# Designing an antibody Fv against nucleoside 2-deoxyribosyltransferase

The target is a bacterial nucleoside 2-deoxyribosyltransferase.

Target sequence: MEKAYISISFKNRKKLDAEISALKEVLQKHNIRPQVFVDEYVFSPEQEKEMMEQATKDISESSLLIAELTEKAIGVGIEVGYAAALKIPVLYVKHKNAEYSKTIGGLSAKVISYENTEDLKKQLDQYLNLN

Starting Fv, numbered sequentially along each chain: VH: EVQLVESGGGLVQPGGSLRLSCAASGFTISDYEIHWVRQAPGKGLEWVAEFFALVNRAYYADSVKGRFTISADTSKNTAYLQMNSLRAEDTAVYYCARGHDNWKLIFAQKYLAYWGQGTLVTVSS VL: DIQMTQSPSSLSASVGDRVTITCRASQSIFSRLAWYQQKPGKAPKLLIYSASTLQSGVPSRFSGSRSGTDFTLTISSLQPEDFATYYCQQVSLLPRTFGQGTKVEIK

In silico complex, binder last:
């Protein structure tokens, strides 16, 4: 089963339960396993090297990276750059009212600017049906 | 120019072993998935295995799992298919193939855009 | 495993004919399907990927379409070089199963 790495900061993860659930639901419908990295592991503050080693390994094993960047996060930006270097397609996901990042957009195969979770599901479903 | 050249086919007895090579040129083998597809004489195509050398990730068809191992030597830009415990039903032309370079598609690596010429493996006593 | 059922198994056609080959998946594979052409003694050649996208260098008389789990390869006007065996392959799930093939022969 192909895997999608969902890149989201730990801080933003807590704010976006509904959006992450929507992403998971649509990915699973399309036979793609969702991985929310920050949900799968617990790392102490002293384990930053181990954390990034695991994250880069998990990205390398993925067929898709979804970058949730409604709020800017340096860690998500780094993971986008890593995926792009490996020619792993990046989906840039943001709320329609959020500031657009040209740098992330330039590395992304698709930008999903959503109004609400139903719109997010619709746009992701449409992309996955065609790709 | 992207090229794949298989070698190492031949006649082998049941229970024997054989190693196929897939020499790549025109691209770096670790950047793409390499697939093995076989075709028994007069029969259709059968997917055998896929391999992504960058992360050493391999998947196999059930008919060969535990007997076949796919690997690569990045310094030689070559993939390998080690075939052990060979059976008569493994008799086929074996192709190696490379995934597509359309990086915008999630499944691009599964669309086999470049193929070698094939190498024949005959398992017979 | 996803079963791919091609029809017909073979067909006879004349140069200039419109040829349609179908492939049905046993479950949803979305658009994750490829079409290959194979001539005797040769490796397969990718014609169509992602159900409907034409591979570079493939003549425009070839096209692919999807309706649910049914996929169609169409050759709008058959040429002498198009007599071959055609295979579909689903790539949505492991194993990446092929259809049994459709042999297109001269009438």
């Amino acid at each position: 089963m192909e895997k999608a790495y969902i890149s989201i900061s730990f801080k933003n993860r807590k704010k976006l339960d509904a959006e992450i659930s929507a992403l998971k639901e649509v990915l699973q419908k399309h036979n793609i396993r969702p991985q929310v990295f920050v949900d799968e592991y617990v790392f102490s503050p002293e384990q930053e090297k181990e954390m990034m080693e695991q994250a880069t390994k998990d990205i390398s094993e993925s067929s898709l990276l979804i970058a949730e960047l409604t709020e800017k996060a340096i860690g998500v930006g780094i993971e986008v750059g890593y995926a792009a270097a490996l020619k792993i397609p990046v989906l840039y996901v943001k709320h329609k009212n959020a500031e657009y990042s040209k740098t992330i957009g330039g590395l992304s195969a698709k930008v999903i600017s959503y109004e609400n979770t139903e719109d997010l599901k619709k746009q992701l479903d449409q992309y996955l049906n065609l790709n | 120019e992207v090229q794949l050249v298989e070698s190492g086919g031949g006649l082998v007895q049941p229970g024997g072993s054989l190693r196929l090579s897939c020499a790549a040129s025109g691209f770096t083998i670790s950047d793409y998935e390499i697939h093995w597809v076989r075709q028994a004489p007069g029969k259709g195509l059968e997917w055998v295995a896929e391999f992504f050398a960058l992360v050493n990730r391999a998947y196999y068809a059930d008919s060969v799992k535990g007997r076949f191992t796919i690997s690569a030597d990045t310094s030689k830009n070559t993939a390998y298919l080690q075939m052990n415990s060979l059976r008569a039903e493994d008799t086929a032309v074996y192709y190696c193939a490379r995934g597509h370079d359309n990086w915008k598609l999630i499944f691009a690596q599964k669309y086999l855009a470049y193929w070698g010429q094939g190498t024949l493996v005959t398992v017979s006593s | 495993d996803i079963q791919m059922t091609q029809s017909p198994s073979s067909l006879s056609a004349s140069v200039g004919d419109r040829v349609t080959i179908t492939c049905r998946a046993s479950q949803s594979i979305f658009s994750r399907l490829a079409w290959y052409q194979q001539k005797p003694g040769k490796a397969p050649k990718l014609l169509i990927y992602s159900a409907s996208t034409l591979q570079s260098g493939v003549p425009s008389r070839f096209s692919g379409s999807r309706s649910g789990t049914d996929f169609t390869l169409t050759i709008s006007s058959l040429q002498p070089e198009d007599f071959a065996t055609y295979y579909c392959q689903q790539v949505s799930l492991l194993p990446r199963t092929f259809g049994q093939g459709t042999k297109v022969e001269i009438k």

All structures and binding outcomes here are computed predictions, not measurements.

## The light chain around target His30

Light Phe30 rests against target Lys29 and His30, while light Thr53 has no consistent contact. What do light F30Y and light T53R do together?

Result: The candidate ranks worse than the starting design. Its binding pose is uncertain, so contacts cannot explain the drop.

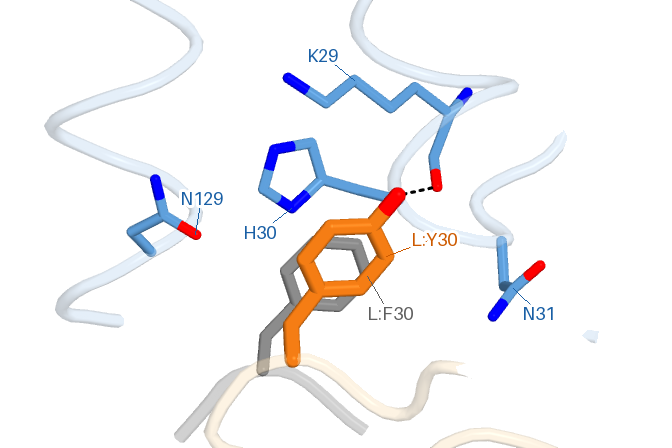
Light F30Y is shown near target Lys29 and His30, with the old side chain gray, the new one orange and target residues blue. In every panel, a dashed line is a polar contact in that particular model; some don't hold up in repeat predictions, and the text doesn't count them.

Light F30V shrinks the side chain beside target Lys29 and His30, and light L93N replaces a leucine lying against target Asn31. How does this pair fare?

Result: It is expected to hurt binding. The model cannot place the Fv reliably; lost nonpolar surface at either site is one possible cause.

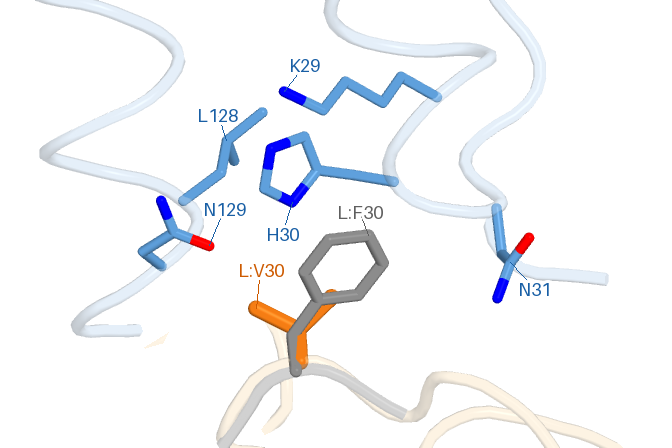
Light F30V is shown with target Lys29, His30 and Asn31.

Light Arg32 hydrogen-bonds to the backbone of target His30 and Leu128, and also bonds to and packs against the His30 side chain. What if light R32N is combined with light L93Y, beside target Asn31?

Result: This candidate ranks worse, with no dependable pose. Asparagine may be too short to reach the arginine's partners, although the new tyrosine could also be responsible.

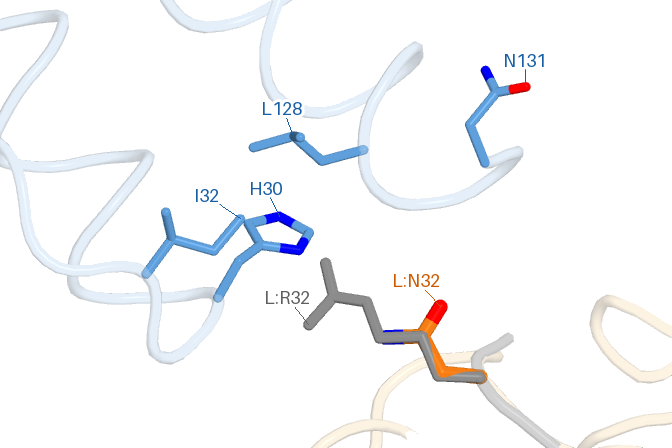
Light R32N is shown with target His30, Ile32, Leu128 and Asn131.

## The CDR3 loops and their neighbors

Heavy Lys104 touches target Ala109, and its backbone hydrogen-bonds to target Tyr127. What follows from heavy K104R together with light F30Y, at the contact with target Lys29 and His30?

Result: The pair is expected to hurt, so the starting design remains the best design so far. Both substitutions are conservative, and the modelled complex is too uncertain to show a cause.

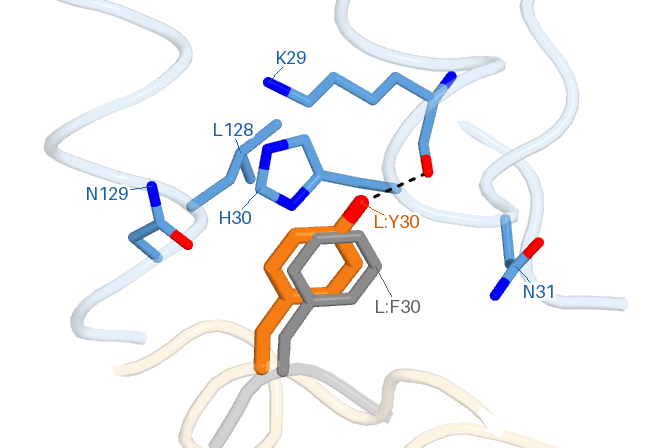
Light F30Y is shown with target Lys29, His30 and Asn129.

Heavy Leu105 packs against target Asn131, the last residue of that chain, and light Leu94 grazes target Met1. How do heavy L105E and light L94F affect the design?

Result: The candidate ranks better, and both substitutions are carried forward. Heavy Glu105 only brushes target Pro89 and Asn131, as light Phe94 does target Met1 and Glu2. Elsewhere, heavy Asp31 and Phe52 gain packing against target Lys87, and heavy Val55 against target Leu86. Heavy Arg57 loses its bond to the backbone of target Glu61, while heavy Ile106 and Phe107 leave target Tyr127 and Ile32, respectively. The benefit may come from the Fv settling differently, but neither substitution can be credited alone.

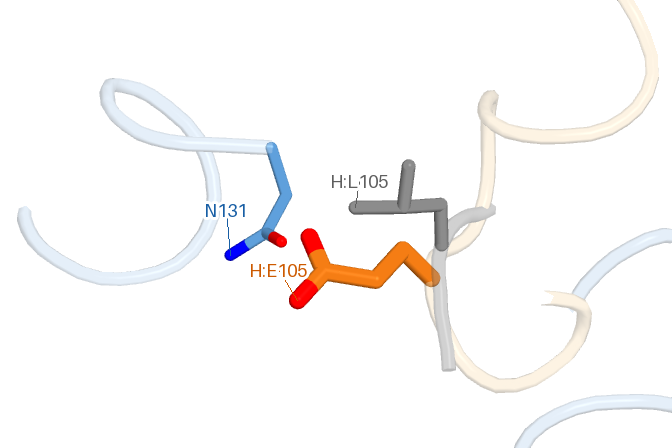
Heavy L105E is shown beside target Asn131.

In the best design so far, light Arg32 hydrogen-bonds to the backbone of target His30, Leu128 and Asn131, and to the His30 side chain. What does light R32Y do on its own?

Result: It ranks far worse and leaves the pose unresolved. Arginine's long, positively charged side chain can donate hydrogen bonds to several backbone carbonyls at once, a role that a rigid tyrosine probably cannot fill.

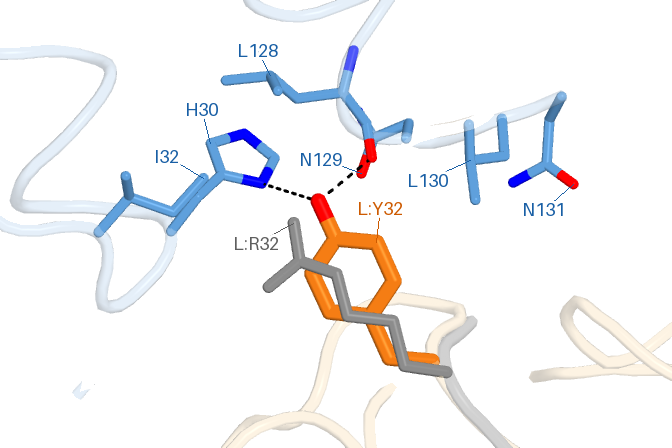
Light R32Y is shown with target His30, Leu128 and Asn131.

## The heavy chain around target Lys87

Heavy Asp31 and Trp103 both lie against target Lys87. What happens with heavy D31Y and heavy W103V?

Result: Together they are expected to hurt binding greatly. Both new residues still touch target Lys87, but heavy Phe52 no longer packs there. Removing a negative charge near the lysine, removing the broad indole ring, or both, may account for the loss.

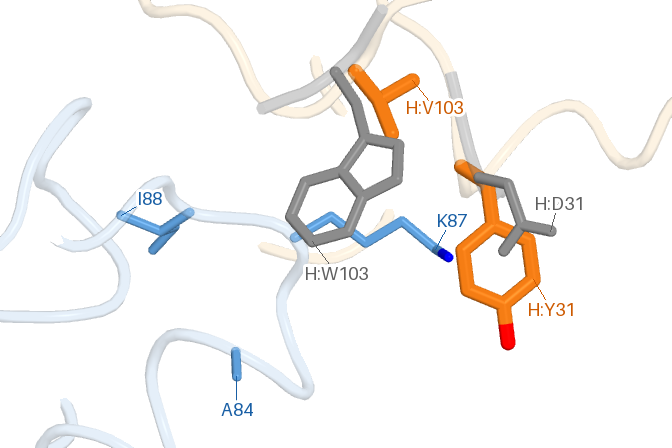
Heavy W103V and heavy D31Y are shown with target Ala84, Lys87 and Ile88.

Heavy Phe52 also sits against target Lys87, while light Ser92 only skims target Asn31. How does a candidate with heavy F52W and light S92A compare?

Result: It ranks far worse than the best design so far. Tryptophan might crowd the site, or the serine hydroxyl might matter, but there is no trustworthy structure to decide.

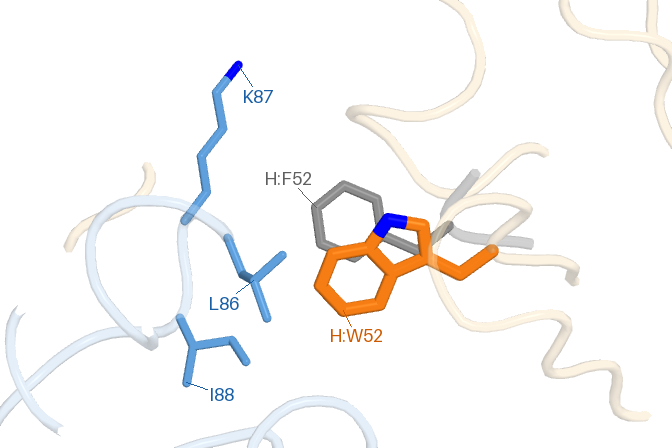
Heavy F52W is shown with target Leu86, Lys87 and Ile88.

## Around target Asn31 and Leu64

Light Phe30 still rests on target Lys29 and His30, with light Ser92 just reaching target Asn31. What is the effect of light F30Y plus light S92N?

Result: The pair ranks worse. Light Tyr30 bonds to the backbone of target Lys29 and packs against target His30 and Asn129, while light Asn92 brushes target His30 and Asn31. Heavy Phe107 also gains contact with target Asn131. These contacts do not explain the decline: an added hydrogen bond need not improve a design.

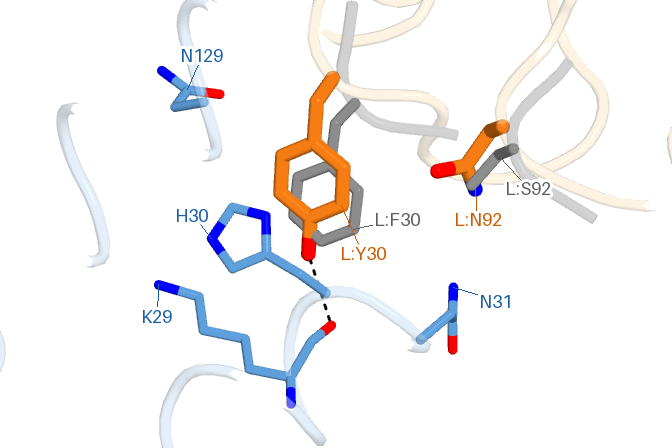
Light F30Y and light S92N are shown with target Lys29, His30, Asn31 and Asn129.

Heavy Ile106 nestles against target Ile32, Ser63 and Leu64, and light Arg32 links target His30, Leu128 and Asn131. How do heavy I106V and light R32K fare?

Result: They are expected to hurt. Heavy Val106 keeps only target Leu64, and light Lys32 bonds only to the backbone of target Leu128. Heavy Phe107 gains packing with target Ile32 and Asn131, and light Ser92 bonds to target Asn31, but this apparently does not compensate. Keeping hydrophobicity and charge seems insufficient when reach and hydrogen-bonding capacity shrink.

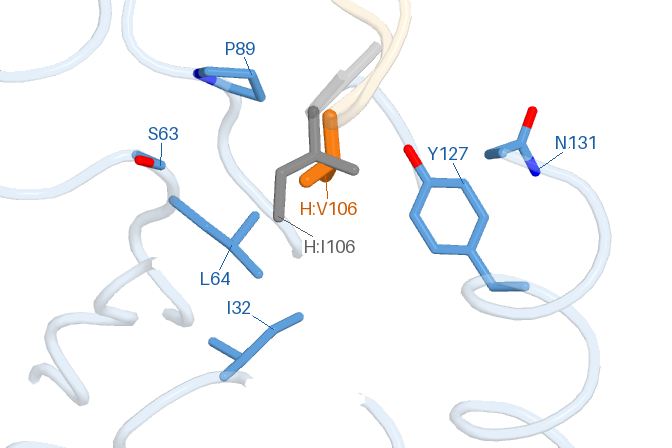
Heavy I106V is shown with target Ile32, Ser63 and Leu64.

Suppose light F30Y, beside target Lys29 and His30, is paired with light S92Q, which lengthens the side chain grazing target Asn31. Where does that candidate rank?

Result: It ranks far worse, and no reliable pose emerges. Alanine, asparagine and glutamine at light position 92 all appear in poorer candidates, which suggests a preference for serine, though none is tested alone.

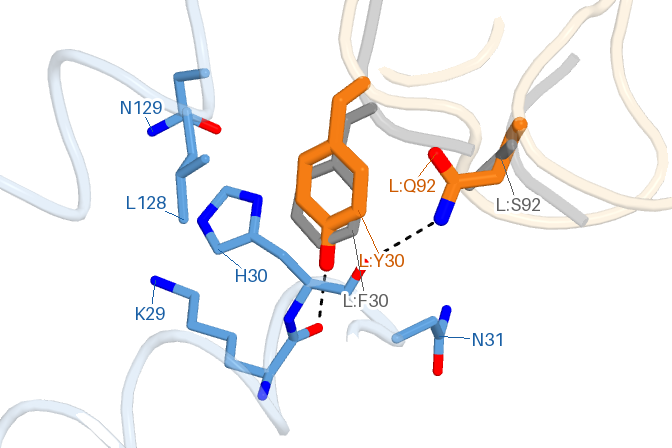
Light F30Y and light S92Q are shown with target Lys29, His30 and Asn31.

## The rim of the interface

Heavy Val55, in CDR-H2, touches target Ser60 and Leu86. What does trimming it with heavy V55A do?

Result: The substitution is expected to help and joins the best design so far. Heavy Ala55 keeps target Ser60 and gives up Leu86. Heavy Phe107 now packs against target Ile32 and Asn131, and light Phe94 against target Met1. The smaller side chain may let other loops settle closer.

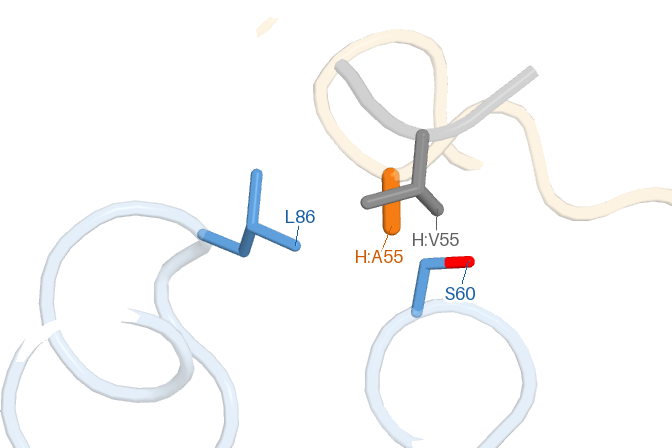
Heavy V55A is shown with target Ser60 and Leu86.

Heavy Asp31 lies against target Lys87, and light Phe94 against target Met1 and Glu2. What comes of heavy D31G with light F94Y?

Result: This candidate ranks far worse. Heavy Gly31 hardly reaches target Lys87, and light Tyr94 trades its packing for a hydrogen bond to target Glu2. Light Ser31 and Arg66 gain bonds to target Asn129, but heavy Leu54, Glu105 and Ile106 lose contact with target Lys87, Asn131 and Ser63, respectively. The lost packing and charge plausibly outweigh the new bonds.

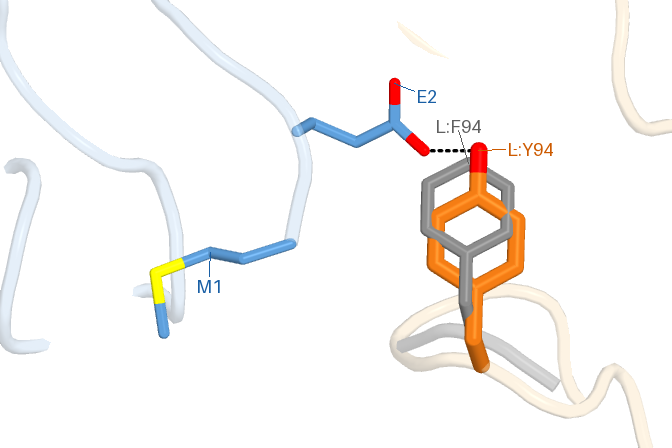
Light F94Y is shown with target Met1 and Glu2.

Heavy Phe52 now only brushes target Leu86 and Lys87, while light Phe30 remains against target Lys29 and His30. How do heavy F52Y and light F30D fare?

Result: The pair ranks better, and both are kept. Heavy Tyr52 hydrogen-bonds to the backbone of target Leu86. Light Asp30 bonds to target His30 and packs against it and target Asn129. Heavy Asp31 forms a salt bridge with target Lys87, and heavy Trp103 and Ile106 gain target Ile88 and Tyr127, respectively. In exchange, heavy Lys104 loses its backbone bond to target Tyr127, heavy Glu105 its packing with target Asn131, and heavy Ile106 its packing with target Ser63. Both new polar groups find partners, which may explain the gain, but their shares cannot be separated.

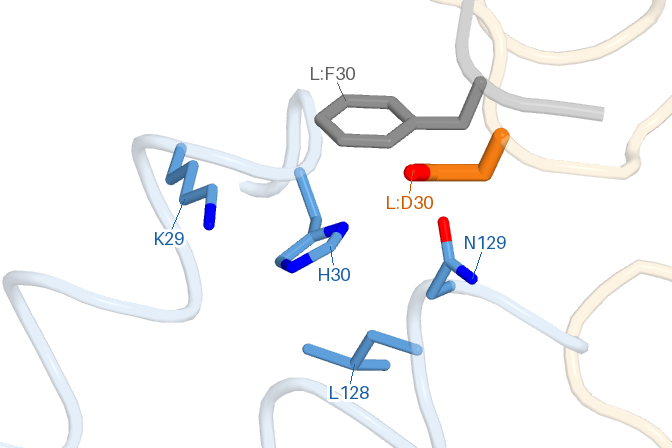
Light F30D is shown with target Lys29, His30 and Asn129.

Light Ser28 hydrogen-bonds through its backbone to target Asn31. What does light S28L do?

Result: The candidate ranks about the same, and serine stays. The bond survives, probably because it does not depend on the side chain. Heavy Lys104 loses contact with target Ala109 at no evident cost.

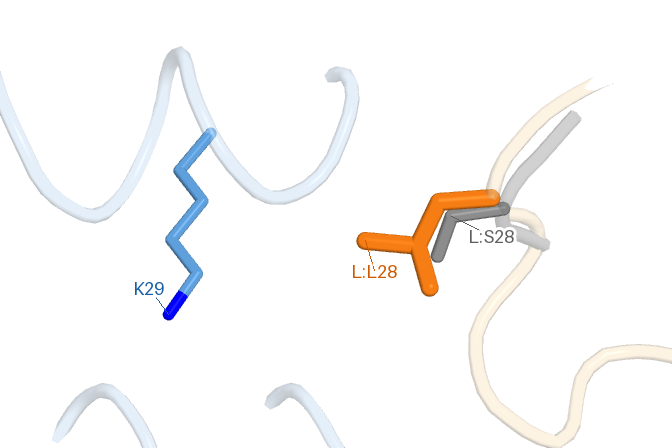
Light S28L is shown near target Lys29.

## The whole interface

The best design overall carries heavy F52Y, V55A and L105E with light F30D and L94F. It ranks far better than the start, and its interface is predicted with confidence.

Final sequence: VH: EVQLVESGGGLVQPGGSLRLSCAASGFTISDYEIHWVRQAPGKGLEWVAEFYALANRAYYADSVKGRFTISADTSKNTAYLQMNSLRAEDTAVYYCARGHDNWKEIFAQKYLAYWGQGTLVTVSS VL: DIQMTQSPSSLSASVGDRVTITCRASQSIDSRLAWYQQKPGKAPKLLIYSASTLQSGVPSRFSGSRSGTDFTLTISSLQPEDFATYYCQQVSLFPRTFGQGTKVEIK

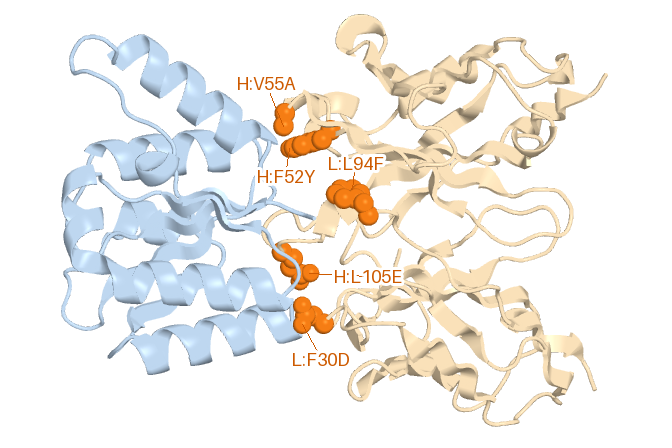
The final complex is shown with the target pale blue, the binder pale orange and the side chains that differ from the start as orange spheres.

In the light chain, the predictions favor Arg32 most clearly, tying together the backbone of target His30, Leu128 and Asn131. They also favor a design with small polar residues nearby: light Asp30 at target His30 and light Ser92 at target Asn31. At the target's N-terminus, light Phe94 supplies nonpolar packing, while light Arg96 and heavy Lys110, neither of them varied, form salt bridges with target Glu2.

In the heavy chain, the favored design meets target Lys87 with acidic Asp31 and aromatic Trp103. It uses heavy Tyr52 to bond to the backbone of target Leu86, small heavy Ala55 beside target Ser60, and hydrophobic heavy Ile106 against target Leu64 and Tyr127.

The predictions argue against replacing light Arg32, especially with tyrosine. With less certainty, because the substitutions come in pairs, they disfavor tyrosine or valine at light position 30, tyrosine at light position 94, and replacing light Ser92 or Leu93. The same caution applies to removing heavy Asp31, shrinking heavy Trp103 or Ile106, and placing tryptophan at heavy position 52.